Client: The target is the bacterial preprotein translocase subunit SecB: MKIQLKGWRVKDLVLTSKQENSFSESNDNKFQLSFGHALDPDNPQEFIIGFKIELNEAMFSIALEMAFVFETDSKIDENFKDSSFLKINAPAIAFPYIRAYISNLTLQSGYDSIILPSINFVSLNEKNK

The starting nanobody, numbered sequentially along its chain, is: EVQLVESGGGLVQPGGSLRLSCAASGVTSNPYIRGWFRQAPGKGREFVATHFSNPFSSRTNYADSVKGRFTISRDNAGNSVYLQMNSLRAEDTAVYYCLFEGLSYFSGGDEYDYWGQGTQVTVSS

Predicted structure:
Amino acid sequence: MKIQLKGWRVKDLVLTSKQENSFSESNDNKFQLSFGHALDPDNPQEFIIGFKIELNEAMFSIALEMAFVFETDSKIDENFKDSSFLKINAPAIAFPYIRAYISNLTLQSGYDSIILPSINFVSLNEKNK
Amino acid sequence: EVQLVESGGGLVQPGGSLRLSCAASGVTSNPYIRGWFRQAPGKGREFVATHFSNPFSSRTNYADSVKGRFTISRDNAGNSVYLQMNSLRAEDTAVYYCLFEGLSYFSGGDEYDYWGQGTQVTVSS
């Protein structure tokens, strides 16, 4: 089975500046990531990978939701729902687009450019099993 | 916590119309699926209609028994879903439930599949 990124969009974005650092004392929870999938039961060759990102820096915060639409070359079945294509490969294809988006957004907003860390989706899925 | 509240049910004569509403509160992300299911007395819950949306398009799907008579819609904000029911029949008598489905999370979130409390629709002469 082959998967191909069809496209993506920002579903929601909030960028808030901070006047004084109200959260400068700790590095805890500066970056939070949630991700998962959605399936269209009427189109069994398409699936969505969604990401919710919270970034909390000294001078600003970002809440971002992005959705990535993928196509498959064969019908999605019950085996696909547990597959590495859905849980690992598709998220790994999508995440660099988010990293680039955040880097450009922060730089163009007048802040130091933030580069999100590398994500090991194999490890994330092993922890959840 | 996401909560779904249905309204608009009631007693109606055959051939009549009703419009059901479902208002969501506590939603942190727009769901990808909004839907309506119904349960007649002594029967299991059955599919009525869904609205699926991805970032580029949306699709509606209907049970064969309601096609052409029922229309699902939503507001622009996505916090409400509606079911316009026309040409009602006695067999449409049921409790109608709304459903919101978000992402099935792999990491960082909770599974998201919420049901409303139901609203009674009775079609009787």

Consultant: The structures and effects on binding are a prediction model's presumably reasonable guesses, not measurements.

Client: What does methionine in place of the binder's Gly109, in CDR3, do?

Consultant: It ranks worse. Gly109 only grazes target Ser34, yet with methionine the binder has no reliable placement. The loop may need glycine's small size or flexibility.

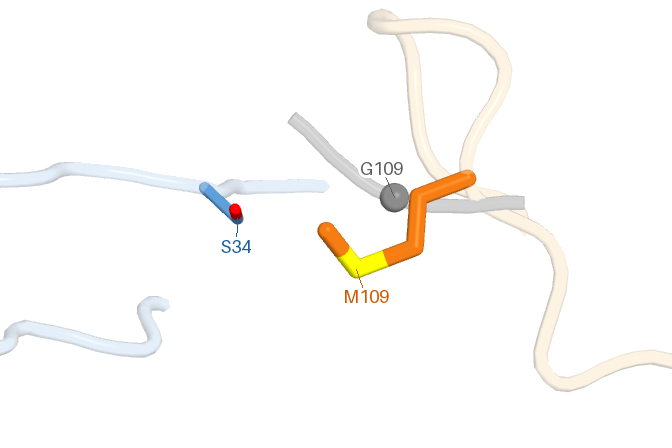
Methionine in place of Gly109 near target Ser34, with the old side chain gray, the new one orange and target residues blue. Only one of the repeated predictions is pictured each time, with dashes for its possible hydrogen bonds; the text goes by what most predictions agree on, which may be fewer bonds.

Client: And lysine in place of Asn54 in CDR2, with tyrosine in place of Leu103 and serine in place of Phe106 in CDR3?

Consultant: Predicted affinity falls sharply. Originally, Asn54 hydrogen-bonds to target Glu46, Leu103 rests on His37 and Gly50, and Phe106 lies against Phe35, Gly36, His37, Leu86 and Lys87. Losing that ring could be costly, but no credible complex emerges, and the swaps can't be separated.

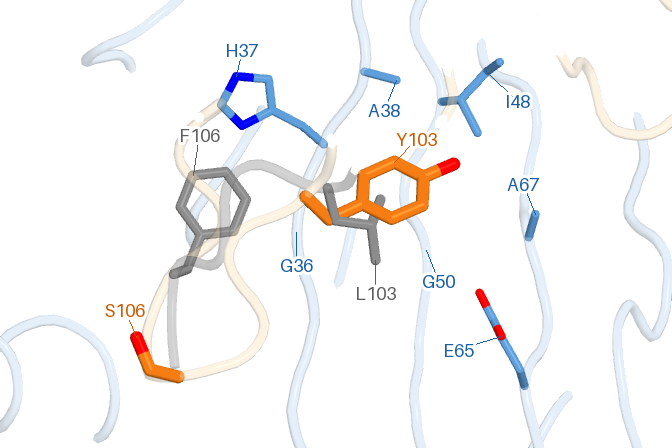
Tyrosine in place of Leu103 and serine in place of Phe106, with target His37 and Gly50.

Client: What about tyrosine in place of Ser104, tryptophan in place of Tyr105 and tyrosine in place of Phe106?

Consultant: Computed binding goes up, and this becomes the working design. Tyr104 keeps the backbone hydrogen bond to target His37 and adds packing there. The larger Trp105 reaches target Lys52 as well as Ser34 and Phe35. Tyr106 retains the old ring's packing and adds a hydrogen bond to His37. Any of these could contribute.

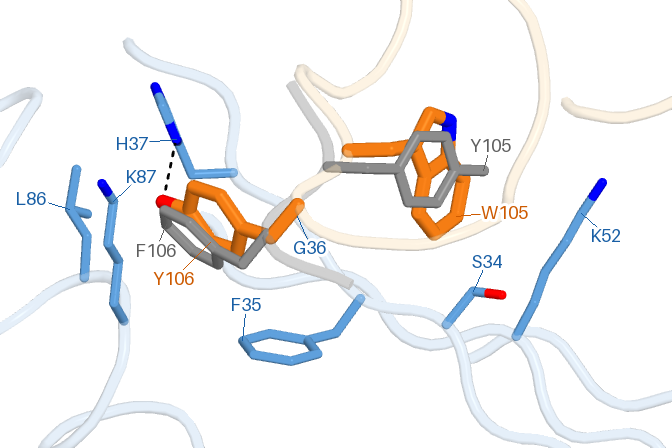
Tyrosine in place of Phe106 and tryptophan in place of Tyr105, with target Phe35, His37 and Lys52.

Client: Suppose we put phenylalanine in place of Tyr32 in CDR1, valine in place of Phe52 in CDR2 and proline in place of Leu103?

Consultant: That ranks far worse. Lacking a hydroxyl, Phe32 loses the hydrogen bond to target Lys11. Val52 touches target Asp40 but misses Pro41, and Pro103 only skims Gly36 through Ala38, where leucine sat snugly. The damage may be shared.

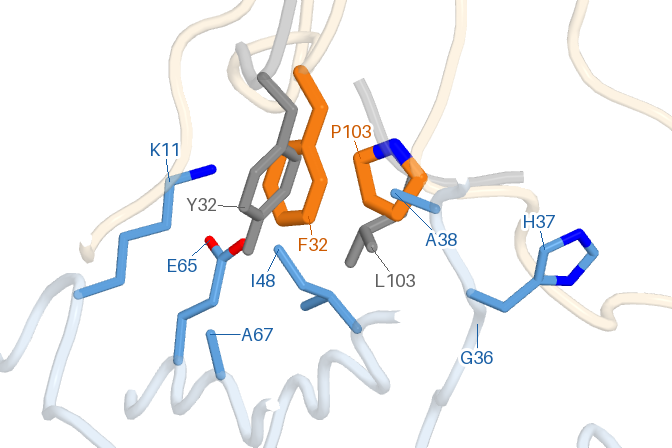
Phenylalanine in place of Tyr32 and proline in place of Leu103, with target Lys11, His37 and Ala38.

Client: How do glutamate in place of Pro55 and methionine in place of Phe56 fare in CDR2?

Consultant: Predicted affinity holds about level, so neither is kept. Glu55 still lies against target Arg9 and adds a backbone hydrogen bond. Met56 keeps the ring's contacts with target Gly7 and Val69 but loses Trp8 and Arg9. Gains and losses may cancel.

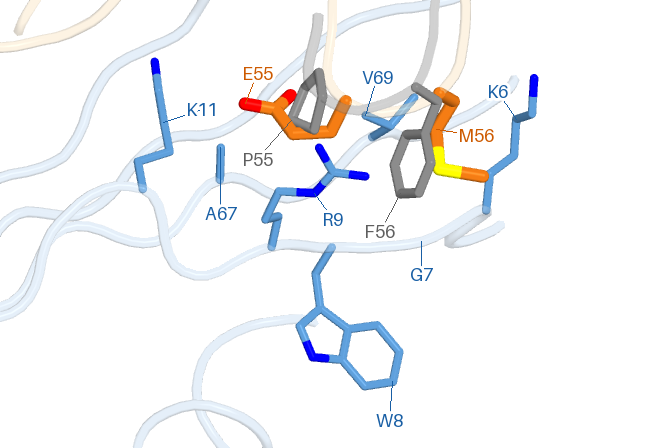
Methionine in place of Phe56 and glutamate in place of Pro55, with target Trp8, Arg9 and Val69.

Client: And methionine in place of Leu103 alone?

Consultant: It ranks about the same, and leucine stays. Both cover target Gly36, His37, Ala38 and Gly50, suggesting either hydrophobic chain suits this patch.

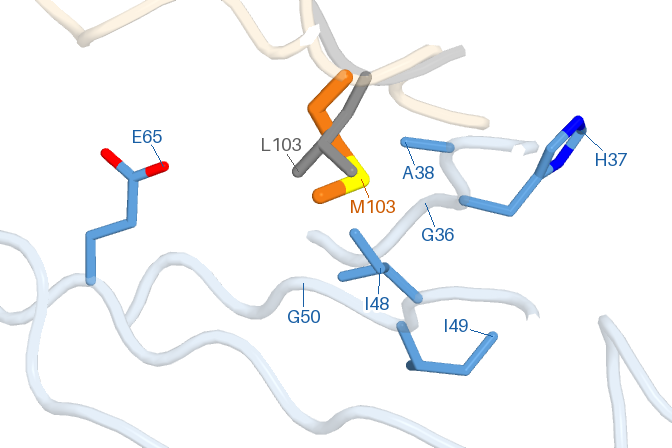
Methionine in place of Leu103, with target Gly36, His37, Ala38 and Gly50.

Client: What comes of aspartate in place of Leu103, phenylalanine in place of Tyr104 and valine in place of Gly109?

Consultant: Computed binding goes down steeply, leaving no trustworthy arrangement to inspect. Aspartate may put a charge where leucine packed, and valine may crowd the loop near target Ser34. Phenylalanine removes the hydroxyl from a ring lying on His37. This step isolates none of them.

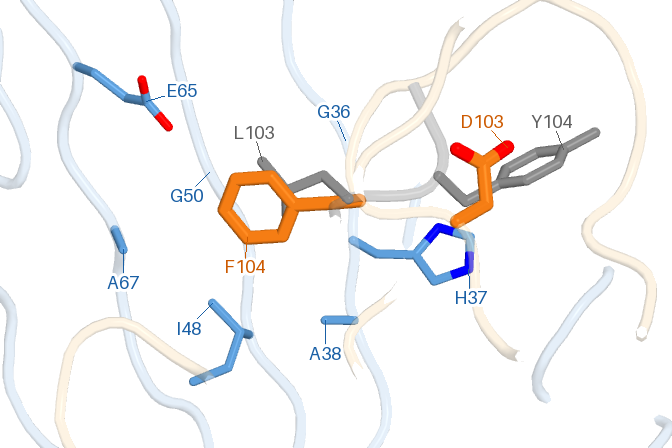
Phenylalanine in place of Tyr104 and aspartate in place of Leu103, with target His37 and Ala38.

Client: How about arginine in place of Glu101, in CDR3, with methionine in place of Leu103?

Consultant: The pair is predicted to boost binding, and both join the working design. Methionine covers leucine's patch and was neutral alone, which points to arginine or the combination. Neither glutamate nor arginine at 101 contacts the target steadily, so contacts don't explain the gain. Longer-range electrostatics is one possibility.

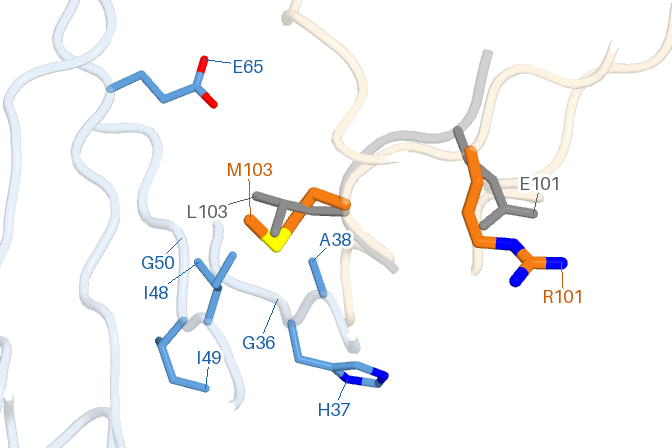
Methionine in place of Leu103 and arginine in place of Glu101, with target His37, Gly50 and Glu65.

Client: Then isoleucine in place of Tyr32, tyrosine in place of Trp105 and phenylalanine in place of Tyr106?

Consultant: This ranks far worse, with no dependable bound structure. The swaps remove the hydroxyls at 32 and 106, where the tyrosines hydrogen-bonded to target Lys11 and His37. They also shrink the ring at 105, which spanned target Ser34, Phe35 and Gly50 through Lys52.

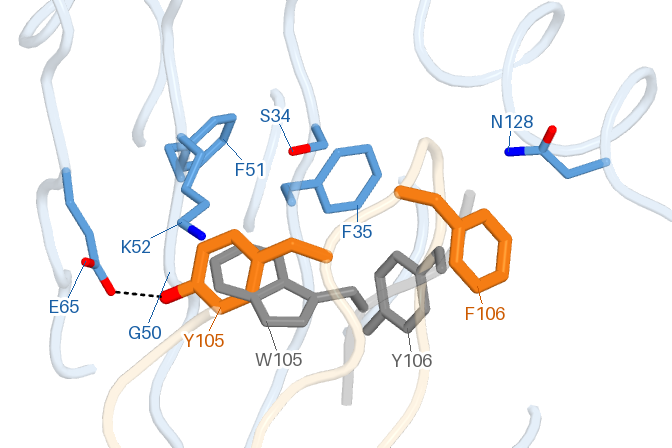
Tyrosine in place of Trp105 and phenylalanine in place of Tyr106, with target Phe35, Phe51 and Lys52.

Client: What does glycine in place of Phe56 do?

Consultant: Predicted affinity falls. The ring covered target Gly7, Trp8, Arg9 and Val69, whereas glycine scarcely reaches Arg9. Since methionine was tolerated alongside Glu55, hydrophobic bulk may matter more here than aromaticity.

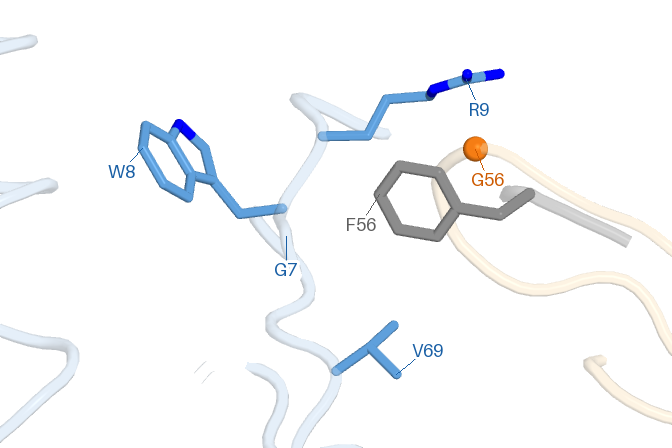
Glycine in place of Phe56, with target Gly7, Trp8, Arg9 and Val69.

Client: And phenylalanine in place of Tyr32, again with tyrosine in place of Trp105 and phenylalanine in place of Tyr106?

Consultant: Computed binding goes far down, and the binder's placement is uncertain. Keeping a ring at 32 doesn't rescue this combination, perhaps because both hydroxyls and tryptophan's broad surface are still missing.

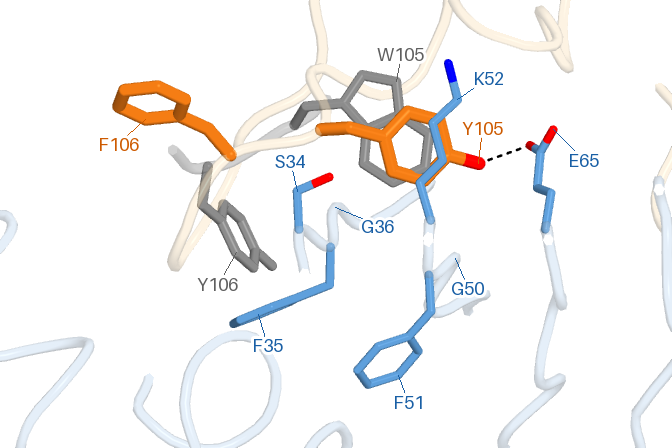
Tyrosine in place of Trp105 and phenylalanine in place of Tyr106, with target Ser34, Phe35 and Gly36.

Client: What about valine in place of Tyr32, and glutamine in place of both Met103 and Tyr104?

Consultant: They are predicted to diminish binding greatly. Val32 keeps target Ala38 but loses Lys11 and Ile48. Gln103 hydrogen-bonds to the backbone of target Gly50 but gives up packing on Gly36 and Ala38. Gln104 preserves the His37 contacts, so the other two swaps look likelier causes.

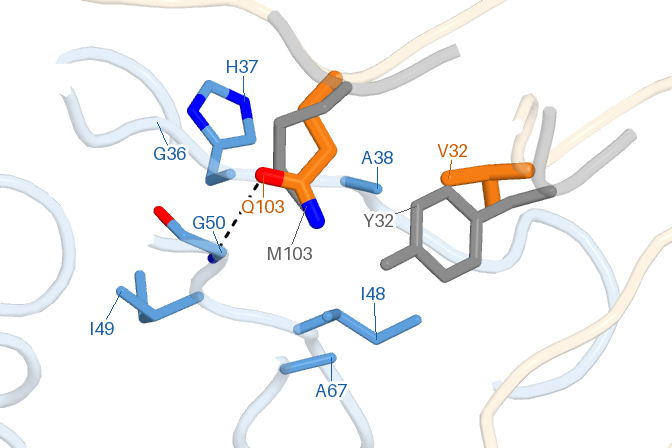
Glutamine in place of Met103 and valine in place of Tyr32, with target Ala38, Ile48 and Gly50.

Client: How do threonine in place of Asn54 and tyrosine in place of Trp105 compare?

Consultant: Together they rank worse. Thr54 sits against target Ile48 and Val69 but loses the hydrogen bond to Glu46. Tyr105 gains one to target Glu65 while losing contact with Gly50 and Phe51. Either swap could be responsible.

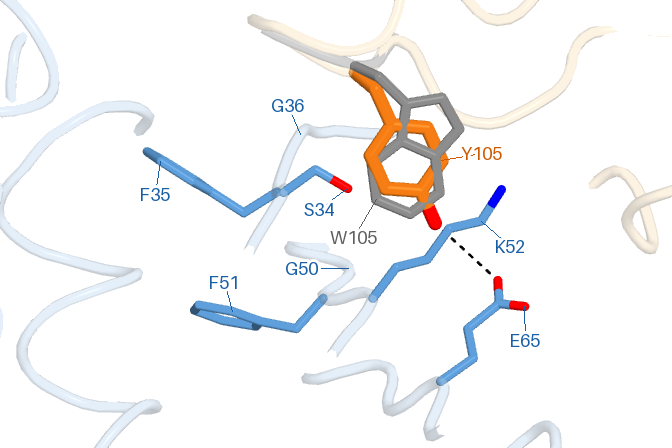
Tyrosine in place of Trp105, with target Gly50, Phe51 and Glu65.

Client: And leucine in place of Ile33, in CDR1?

Consultant: Predicted affinity rises, so the working design takes it. Both side chains touch target Pro41. Elsewhere, binder Phe52 now reaches target Ile48, and binder Pro55 reaches Val69. Leucine's different branching may help CDR2 settle against the target.

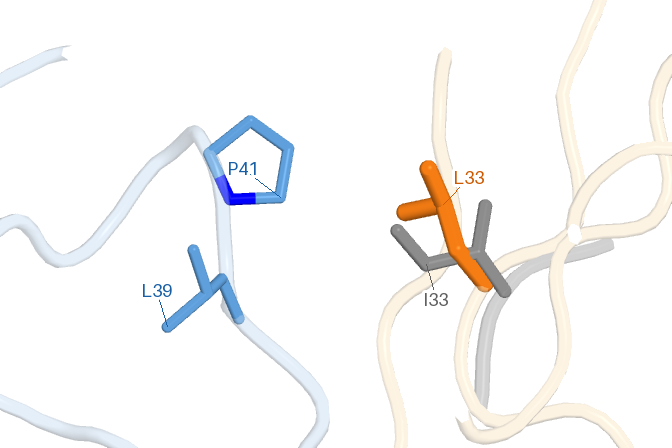
Leucine in place of Ile33, with target Leu39 and Pro41.

Client: What happens with valine in place of Phe52 and alanine in place of Pro55?

Consultant: Computed binding goes down sharply. Phe52 spanned target Leu39, Asp40, Pro41 and Ile48, while valine keeps only Asp40. Ala55 gains a backbone hydrogen bond to target Arg9 but loses Val69. Binder Tyr32 also loses Lys11 and Ile48, suggesting the disturbance spreads to CDR1.

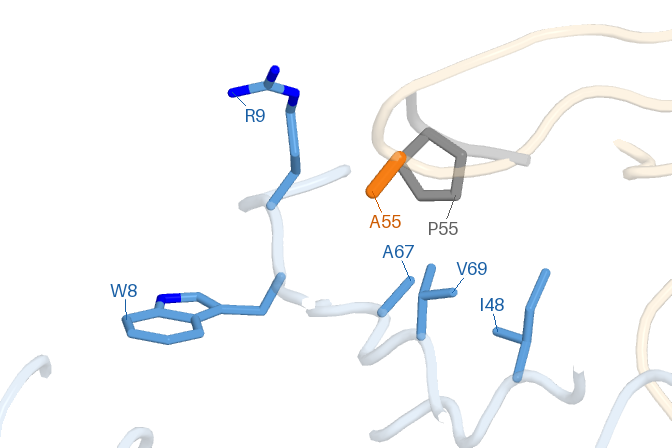
Alanine in place of Pro55, with target Arg9 and Val69.

Client: Which design is best overall?

Consultant: The one carrying Leu33, Arg101, Met103, Tyr104, Trp105 and Tyr106. It ranks far better than the start, with moderate confidence in its predicted interface: EVQLVESGGGLVQPGGSLRLSCAASGVTSNPYLRGWFRQAPGKGREFVATHFSNPFSSRTNYADSVKGRFTISRDNAGNSVYLQMNSLRAEDTAVYYCLFRGMYWYSGGDEYDYWGQGTQVTVSS

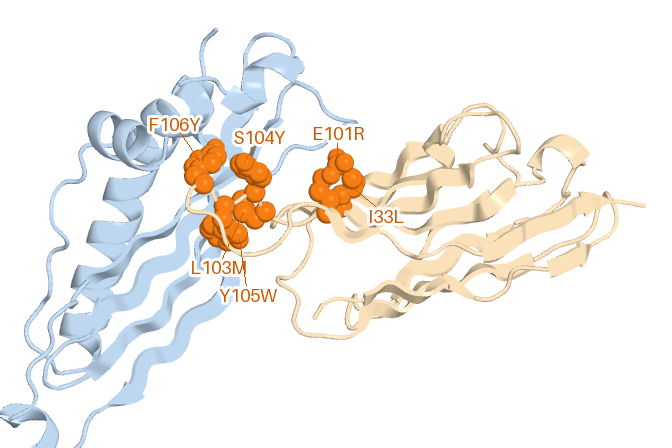
The final complex, with the target pale blue, the binder pale orange and side chains that differ from the start as orange spheres.

Client: So what does this target want from a binder?

Consultant: The predictions favor a CDR3 whose backbone pairs with target Phe35 and His37, bearing leucine or methionine at 103 and the aromatic run Tyr104, Trp105 and Tyr106. Arg101 is favored alongside Met103, for unclear reasons.

In the other loops, they favor Tyr32 and Asn54 hydrogen-bonding to target Lys11 and Glu46, Leu33 and Phe52 against target Pro41, and hydrophobic bulk at 56 by target Val69.

They argue against glycine at 56 and methionine at 109. On the less direct evidence of combined swaps, they also disfavor replacing Tyr32, shrinking Phe52 or Trp105, and putting proline or polar side chains at 103.